# Reading an antibody interface on a bacterial DUF6883 protein

The antibody Fv studied here covered a helix on a bacterial DUF6883 domain-containing protein, together with a neighbouring strand and nearby loops. The helix offered lysines among hydrophobic side chains, while the strand offered backbone hydrogen-bonding groups and a glutamate. All structures and binding outcomes were computed, and none was checked by experiment.

Target sequence: MLLENANKAIIDIRKLRDYCLSKSHPRGKHKANVFEKVINLEAKDANKLKVLLYKAVNNSDAKFLTKDNFGSRYQIDFQIENNNKIATIRSLWIVRNEDGIPRLITCYVL

Starting antibody: VH: EVQLQQSGAELVKPGASVKISCKASGYDITNDYMNWVKQSRGKSLEWIGYIIPYNGRTNYNQRFKGKATLTVDKSSSTAYIQLNSLTSEDSAVYYCARERLFSIDGKVYWGQGTSVTVSS VL: DIVMTQTTSSLSASLGDRVTISCRASQDLQEMLNWYQQKPDGTVKLLLYYAKYLYSGVPSRFSGSGSGTDYSLTISNLEPEDIATYYCQQFLPRRWTFGGGTKLEIK

Computed backbone of the complex, before any changes:
Amino acid sequence: MLLENANKAIIDIRKLRDYCLSKSHPRGKHKANVFEKVINLEAKDANKLKVLLYKAVNNSDAKFLTKDNFGSRYQIDFQIENNNKIATIRSLWIVRNEDGIPRLITCYVL
Amino acid sequence: EVQLQQSGAELVKPGASVKISCKASGYDITNDYMNWVKQSRGKSLEWIGYIIPYNGRTNYNQRFKGKATLTVDKSSSTAYIQLNSLTSEDSAVYYCARERLFSIDGKVYWGQGTSVTVSS
Amino acid sequence: DIVMTQTTSSLSASLGDRVTISCRASQDLQEMLNWYQQKPDGTVKLLLYYAKYLYSGVPSRFSGSGSGTDYSLTISNLEPEDIATYYCQQFLPRRWTFGGGTKLEIK
């Protein structure tokens, strides 16, 4: 089941460039190391990853995880390819109660 | 390398149906979106829809619902578009275009096009 | 539906020139835009993806720019093989929409 308002999804590029793909971030560096090692994605590729996440939220089934006062949380897993390397990406999203718009929380390589 | 080979030109009468094939070579089509695009003489490219060969899911441009039917045969790595109730307005070149599912480098591969001429 | 507008339908230029082809969208595309080249024989090839990235094998004289609703394709040092029609295309989300095309002619 696709998320409502997926076409309006919001992906903050700083979450990708400065956290998920940042090898210098205290907590994000482990995600960044795996992105680089497994699929050769680095902070300079953040915009490309953003496009793929936007494609994923609009084309992949979402798994409901939990709901609280702020919104409903979902998981979307999708497979990406870079050259001959393939990785499965787990992305976590929140659909806020106030506007029903999906927002990327984080993503990482499984 | 991925290559798409489309079936040959069609000359058909009004009211008939035609089925165009798009065969992938050197690669399994289960990991791609297969898009179809119409181009009438002297006009722009117009998106018809896609089929996801992996699960058979389709998405149609509303203008082509009822006109076009997208299918796939996974065993032969071949995608198809069937056009029904043909009129002169359906005369065009029809392209298949393969979008690599979630490829970082934005891979989109095009077939060579299939000319359909509807003439009485 | 998102409307893609290429206001220049035909462009005439000399070999060696620098040309710019414009594309405007009816809403913010967040750079989810590709550029295609269609040769006179009907062959369609990807030139630039995600607004600005050069596809493998495409000459570096092609470049892309823009954001939001306004995008452009620039061809520097125009060559004879660049005679083609150029289309912008959005893929936001779940469907494709093409611009009207810009036919480039060498005078």
């Amino acid at each position: 089941m696709l998320l409502e308002n997926a076409n309006k999804a919001i992906i903050d590029i700083r979450k990708l460039r400065d956290y998920c793909l940042s090898k210098s971030h205290p907590r994000g560096k482990h995600k960044a190391n795996v992105f680089e090692k497994v699929i050769n994605l680095e902070a300079k590729d953040a915009n490309k990853l953003k496009v793929l996440l936007y494609k994923a939220v609009n084309n992949s089934d979402a798994k409901f995880l939990t709901k609280d006062n702020f919104g409903s949380r979902y998981q979307i897993d999708f497979q990406i390819e870079n050259n001959n390397k393939i990785a499965t990406i787990r992305s976590l999203w929140i659909v806020r109660n106030e506007d029903g718009i999906p927002r990327l929380i984080t993503c990482y390589v499984l | 390398e991925v290559q798409l080979q489309q079936s040959g030109a069609e000359l058909v009468k009004p009211g008939a149906s035609v089925k165009i094939s798009c065969k992938a070579s050197g690669y399994d089509i289960t990991n791609d979106y297969m898009n179809w695009v119409k181009q009438s003489r002297g006009k722009s490219l117009e998106w018809i829809g896609y089929i996801i060969p992996y699960n058979g899911r389709t998405n149609y441009n509303q203008r082509f619902k009822g006109k076009a039917t997208l299918t796939v045969d996974k065993s032969s790595s071949t995608a198809y578009i069937q056009l029904n109730s043909l009129t002169s307005e359906d005369s065009a070149v029809y392209y298949c275009a393969r979008e690599r599912l979630f490829s970082i480098d934005g891979k989109v591969y095009w077939g060579q096009g299939t000319s359909v001429t509807v003439s009485s | 539906d998102i409307v893609m507008t290429q206001t220049t339908s035909s462009l005439s230029a000399s070999l060696g020139d620098r040309v710019t082809i414009s594309c405007r969208a009816s809403q913010d595309l967040q750079e989810m835009l590709n550029w295609y080249q269609q040769k006179p024989d009907g062959t369609v090839k990807l030139l630039l993806y995600y607004a600005k990235y050069l596809y493998s094998g495409v000459p570096s004289r092609f470049s892309g720019s823009g954001s939001g609703t306004d995008y452009s394709l620039t061809i520097s040092n125009l060559e004879p093989e660049d005679i083609a029609t150029y289309y912008c295309q959005q893929f936001l989300p779940r469907r494709w929409t093409f611009g009207g095309g810009t036919k480039l002619e060498i005078k």

Numbering runs sequentially along each chain and follows no antibody scheme. Initially, heavy-chain CDR3 lay against the target strand around Glu81, and the light-chain loops covered the target helix from Lys48 to Asn58. Each mutant was made from, and compared with, the best design so far, called the parent.

## The light-chain loops and the target helix

Light-chain P93T made predicted binding much weaker. The proline had rested against target Asn58, whereas threonine only grazed Asn58 and Asn59. The antibody moved, and heavy-chain Ile104 and Lys107 lost their backbone hydrogen bond and salt bridge, respectively, to target Glu81. A small change over the helix had thus reached the strand.

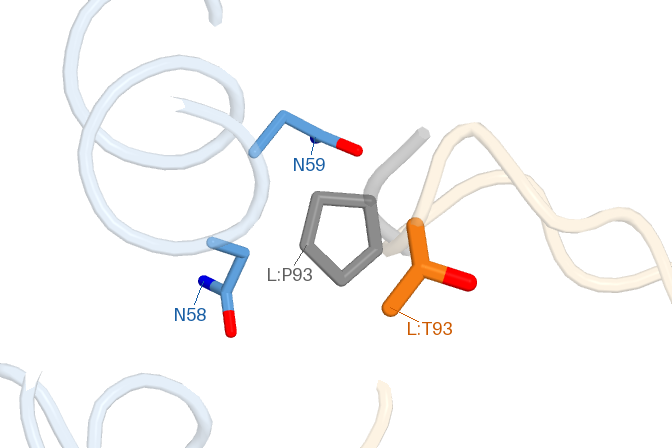
Light-chain P93T near target Asn58 and Asn59, with the parent overlaid on the new pose, the old side chain gray, the new one orange and target residues blue. Here and below, any dashes link polar atoms that lie close in one sampled model; the discussion ignores those that don't recur across predictions.

With light-chain Y50W/L92I, the modelled interaction got far weaker. Tryptophan kept the tyrosine's contacts with target Lys48 and Val51 and added Asn47, but isoleucine lost the leucine's contact with target Tyr54. As the antibody repositioned, light-chain Met32 also left that tyrosine. Neither mutation could be blamed separately.

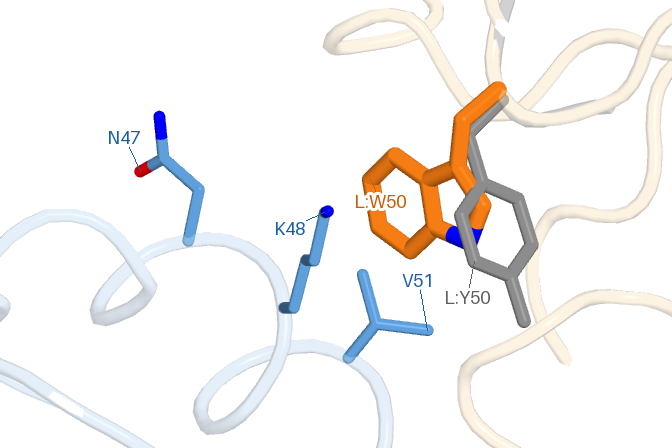
Light-chain Y50W beside target Asn47, Lys48 and Val51, with the parent overlaid.

Heavy-chain Y27E with light-chain Y50F was predicted to be harmless, with no gain, and was not kept. The glutamate only brushed target Asn84. Phenylalanine covered target Lys48 and Val51 as tyrosine had, suggesting that the hydroxyl mattered little here.

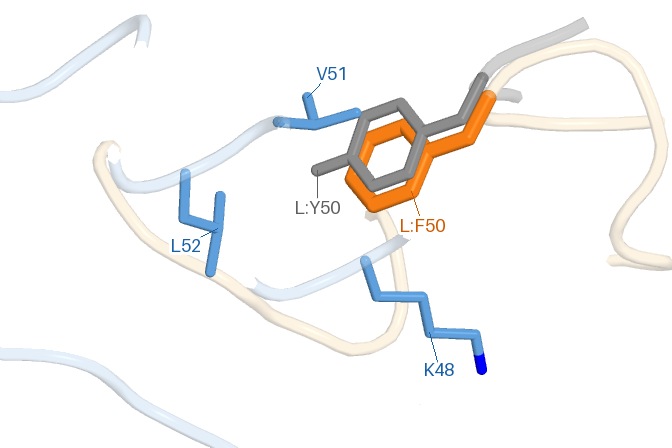
Light-chain Y50F with target Lys48, Val51 and Leu52.

Combining heavy-chain Y50V/R100Y with light-chain Y50V left predicted binding about the same. The heavy-chain mutations removed a faint contact with target Asn59 and a salt bridge to target Glu81, although heavy-chain Ser103 gained a hydrogen bond to that glutamate. The light-chain valine still touched target Val51 and traded Lys48 for Asn47, so an aromatic ring seemed dispensable there.

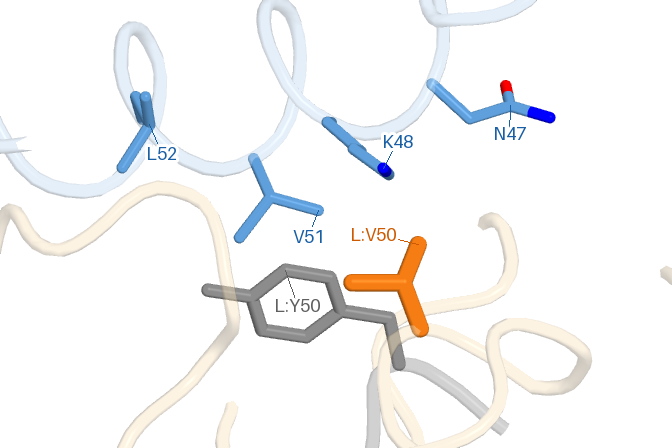
Light-chain Y50V among target Asn47, Lys48, Val51 and Leu52.

The predicted effect of light-chain Y53D/P93S was strongly negative. Aspartate formed a salt bridge with target Lys48, where tyrosine had lain against the side chain, and serine lost the proline's contact with target Asn58. An exposed ion pair must pay for displacing water and may not make up for lost packing, but this mutant did not separate the two changes.

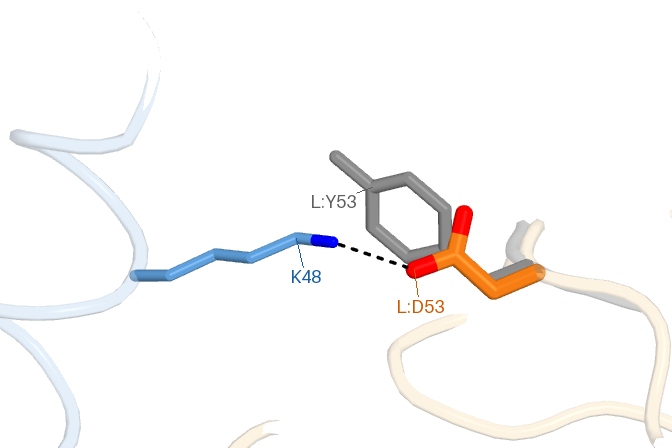
Light-chain Y53D next to target Lys48, with the parent overlaid.

Heavy-chain Y50D together with light-chain Y50W/R94S was expected to hurt badly. Neither aspartate nor serine made a lasting contact, so the arginine's touch on target Leu2 disappeared. Tryptophan retained target Lys48 but lost Val51. The antibody also settled differently, drawing light-chain Met32 away from target Tyr54, and no single cause stood out.

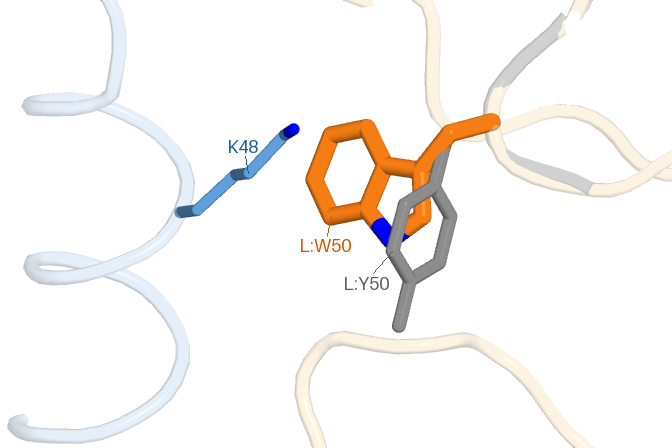
Light-chain Y50W and target Lys48, with the parent superimposed.

Light-chain M32V had a roughly neutral predicted effect, and the parent stayed. The shorter valine kept target Val51 but no longer reached Tyr54. Elsewhere, heavy-chain Tyr33 and Arg100 gained contacts with target Lys55, perhaps offsetting light-chain losses at target Lys48 and Asn58.

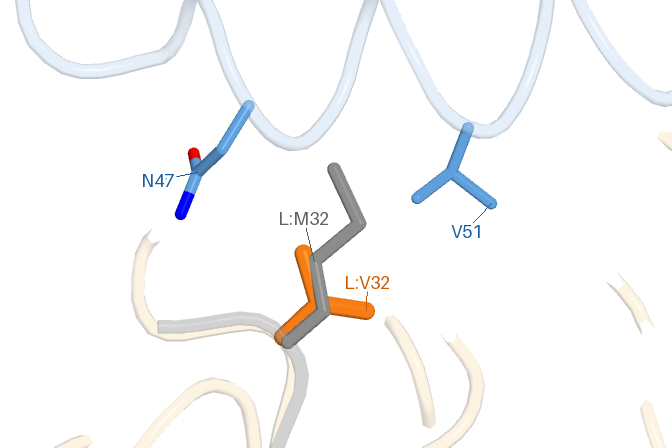
Light-chain M32V near target Asn47 and Val51, with the parent overlaid.

For heavy-chain Y50R with light-chain Q30E/P93L, the modelled interaction was essentially unchanged. The glutamine had scarcely reached target Lys50, but glutamate formed a salt bridge with it and also contacted target Ile13 and Asn47. Neither the arginine nor the leucine engaged the target steadily, and the antibody moved. The glutamate's gains may have balanced the loss of the proline.

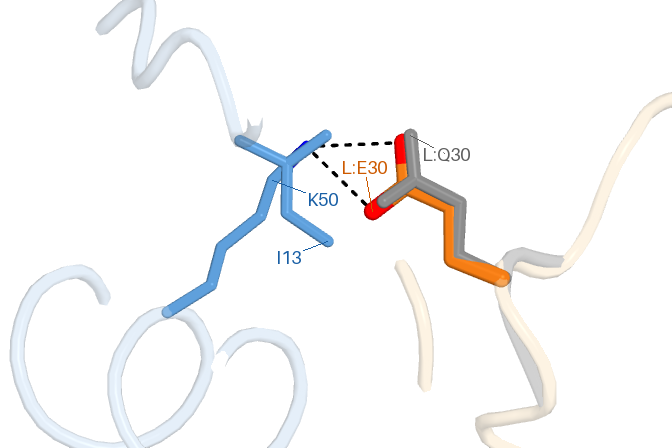
Light-chain Q30E with target Ile13 and Lys50, the parent superimposed.

## The heavy-chain loops between helix and strand

Predicted binding was weaker for heavy-chain F102R with light-chain Y53F. Heavy-chain Phe102 had spanned helix and strand, touching target Lys55, Ala56, Phe78, Gln79 and Ile80. Arginine kept the backbone hydrogen bond to target Glu81 and added a hydrogen bond to Gln79, but lost Lys55, Ala56 and Phe78. Since the light-chain ring still met target Lys48, the likelier cause was placing a charged side chain in a largely hydrophobic site.

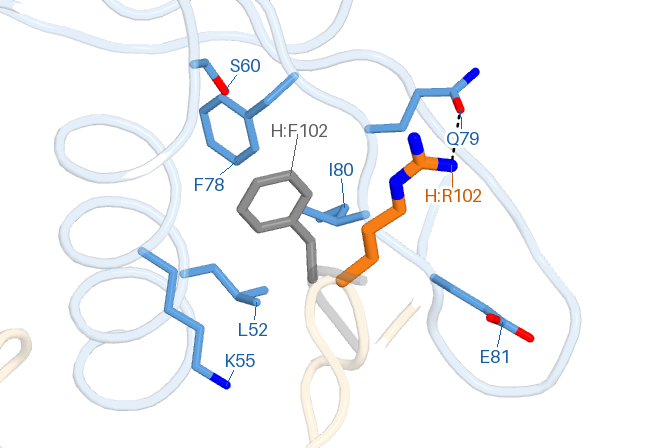
Heavy-chain F102R amid target Lys55, Phe78, Gln79, Ile80 and Glu81.

Heavy-chain Y33W was expected neither to help nor to hurt. Tryptophan stayed against target Asn59 but lacked the tyrosine's hydrogen bond to it. Either that bond contributed little or the larger ring compensated.

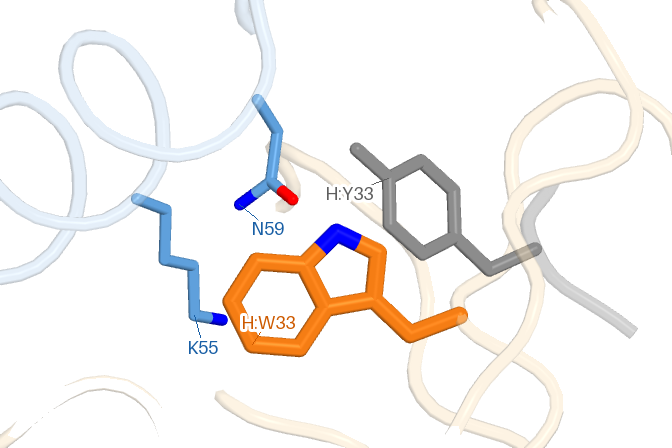
Heavy-chain Y33W beside target Lys55 and Asn59.

Heavy-chain N55S/L101F made the modelled interaction stronger, and this mutant became the parent. The leucine had only skimmed target Gln79, whereas phenylalanine lay against target Lys55 and Asn59 and made a backbone hydrogen bond to the lysine. Heavy-chain position 55 had no stable contact before or after, so the ring was the more plausible contributor, though it was not tested alone. The gain came despite heavy-chain Glu99 and Arg100 losing their salt bridges and heavy-chain Asp105 approaching the like charge of target Glu81.

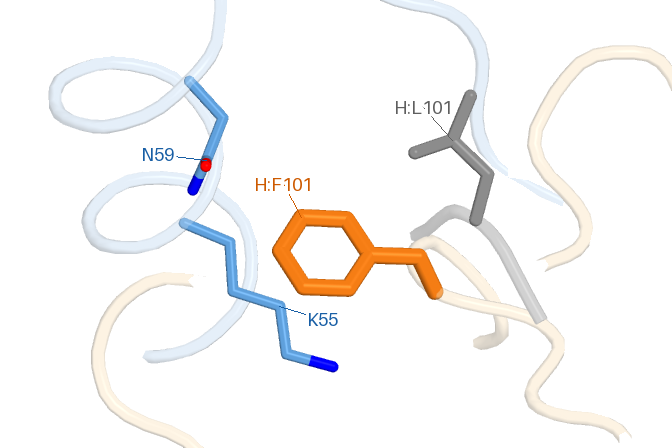
Heavy-chain L101F with target Lys55 and Asn59.

## Both chains around target Lys48 and Lys55

On this parent, light-chain Y50E made little difference to predicted binding. Glutamate kept target Val51 but gave up the tyrosine's contact with Lys48 and its hydrogen bond to Lys55. It formed no salt bridge with either lysine, showing that nearby opposite charges need not pair. Heavy-chain Arg100 regained its bridge to target Glu81, possibly compensating.

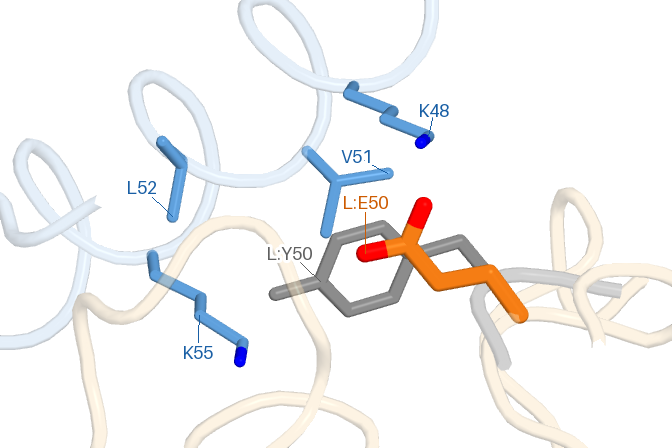
Light-chain Y50E among target Lys48, Val51, Leu52 and Lys55.

Heavy-chain F101P/I104F was predicted to be very harmful. Proline preserved the backbone hydrogen bond to target Lys55 but lost the aromatic packing against Lys55 and Asn59. The new phenylalanine kept the isoleucine's contacts and also reached target Leu49 and Ile80. The contacts therefore pointed to heavy-chain position 101, where proline may also have constrained the loop.

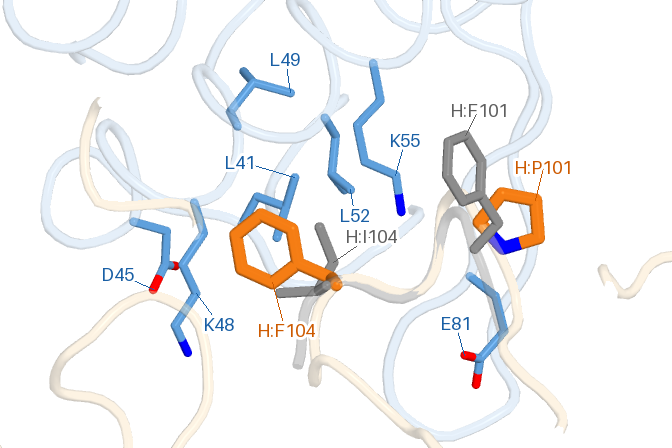
Heavy-chain F101P/I104F with target Leu41, Lys48, Leu49, Leu52, Lys55 and Glu81.

When light-chain M32V was made on the current parent, predicted binding became much weaker. Valine again kept target Val51 and lost Tyr54, but this time the antibody changed position. Heavy-chain Tyr27 lost its hydrogen bond to target Asn84, and heavy-chain Lys107 its salt bridge to target Glu81. The local contacts alone did not explain the difference from the earlier result.

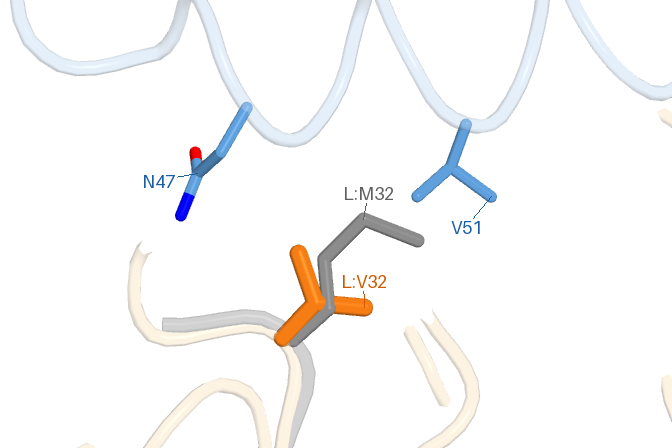
Light-chain M32V beside target Asn47 and Val51, with the parent superimposed.

The predicted effect of heavy-chain D28S/D105N with light-chain F91D was positive, and all three mutations were carried forward. Asparagine removed a negative charge near target Glu81 and hydrogen-bonded to the backbone of target Asn83. The light-chain aspartate replaced a ring contact with target Lys55 by a salt bridge, while heavy-chain position 28 stayed off the interface. Better charge matching was a reasonable explanation, although no mutation was isolated.

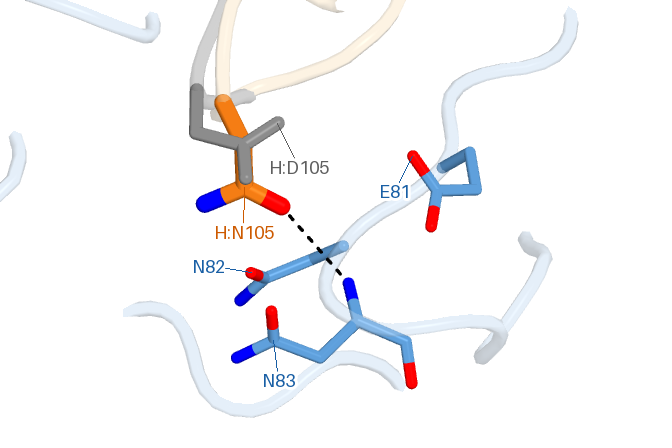
Heavy-chain D105N near target Glu81, Asn82 and Asn83.

Light-chain Y53D, made by itself on the new parent, left the modelled interaction far weaker. Once more a salt bridge to target Lys48 replaced the ring's packing, and light-chain Gln30 and Met32 lost contact with target Tyr54 and Lys55, respectively. Lysine has a long hydrocarbon stem as well as a charged tip, and from this position covering the stem apparently mattered more.

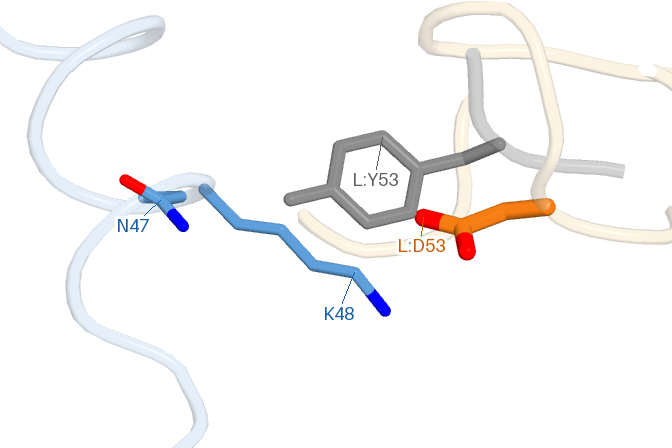
Light-chain Y53D with target Asn47 and Lys48.

Heavy-chain I104F with light-chain Y50W was predicted to be harmless but no better, so the parent was retained. Phenylalanine again added target Leu49 and Ile80, while tryptophan kept target Val51 and Leu52 and exchanged Lys55 for Lys48. The extra bulk brought no net gain. Its tolerance here suggested that the earlier losses involving these mutations owed more to their partners or to the parent.

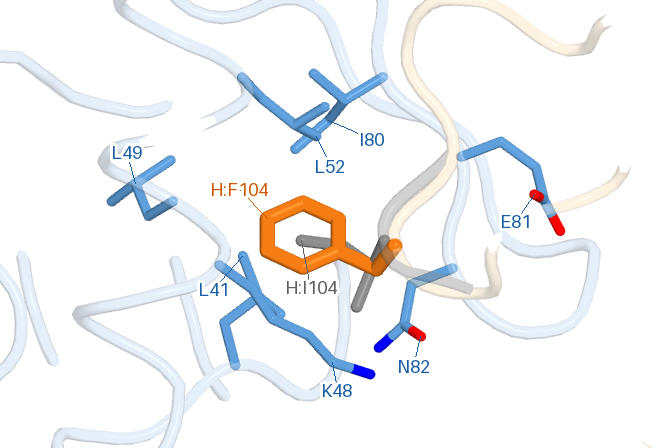
Heavy-chain I104F among target Leu41, Lys48, Leu49, Leu52, Ile80 and Asn82.

Light-chain M32V, introduced into this same parent, was expected to help and was kept. Here methionine had touched target Tyr54 and Lys55, and valine touched Val51 and Lys55, while light-chain Leu92 took over the contact with target Tyr54. The intervening mutations, perhaps light-chain F91D, may have let the shorter side chain fit the helix better. The same mutation had now been predicted to be harmless, very harmful and helpful, depending on the parent.

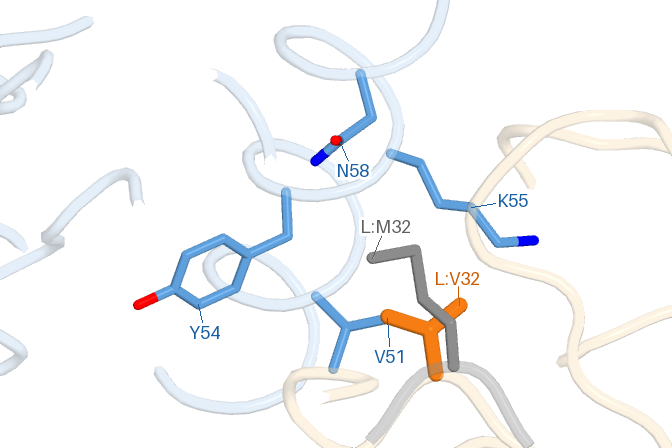
Light-chain M32V with target Val51, Tyr54, Lys55 and Asn58.

## The whole interface

The best design carried heavy-chain D28S/N55S/L101F/D105N and light-chain M32V/F91D. Its predicted binding was far stronger than that of the starting antibody, and its interface was modelled with confidence.

Final antibody: VH: EVQLQQSGAELVKPGASVKISCKASGYSITNDYMNWVKQSRGKSLEWIGYIIPYSGRTNYNQRFKGKATLTVDKSSSTAYIQLNSLTSEDSAVYYCARERFFSINGKVYWGQGTSVTVSS VL: DIVMTQTTSSLSASLGDRVTISCRASQDLQEVLNWYQQKPDGTVKLLLYYAKYLYSGVPSRFSGSGSGTDYSLTISNLEPEDIATYYCQQDLPRRWTFGGGTKLEIK

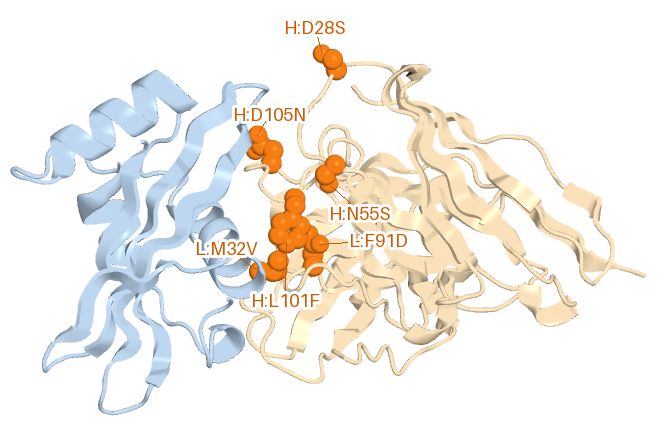
The final complex, with the target pale blue, the antibody pale orange and side chains that differ from the start as orange spheres.

The predictions favored a heavy-chain CDR3 that joined the target's helix to its strand. Aromatic heavy-chain Phe101 covered target Lys55 and Asn59, heavy-chain Phe102 reached target Ala56, Phe78 and Ile80, and a hydrophobic residue at heavy-chain position 104 met target Leu41 and Leu52. Target Glu81 was held by backbone hydrogen bonds and by salt bridges from heavy-chain Arg100 and Lys107, with neutral heavy-chain Asn105 nearby.

Along the helix, the favored design paired target Lys55 with acidic heavy-chain Glu99 and light-chain Asp91, but covered target Lys48 with the ring of light-chain Tyr53. Light-chain position 50 accepted varied side chains, whereas valine at light-chain position 32 was favored only once the other retained mutations were present.

The predictions argued against aspartate at light-chain position 53 and threonine in place of light-chain Pro93. Less directly, because other mutations came along, they argued against losing the rings of heavy-chain Phe101 or Phe102, and extra bulk at heavy-chain position 104 showed no predicted benefit.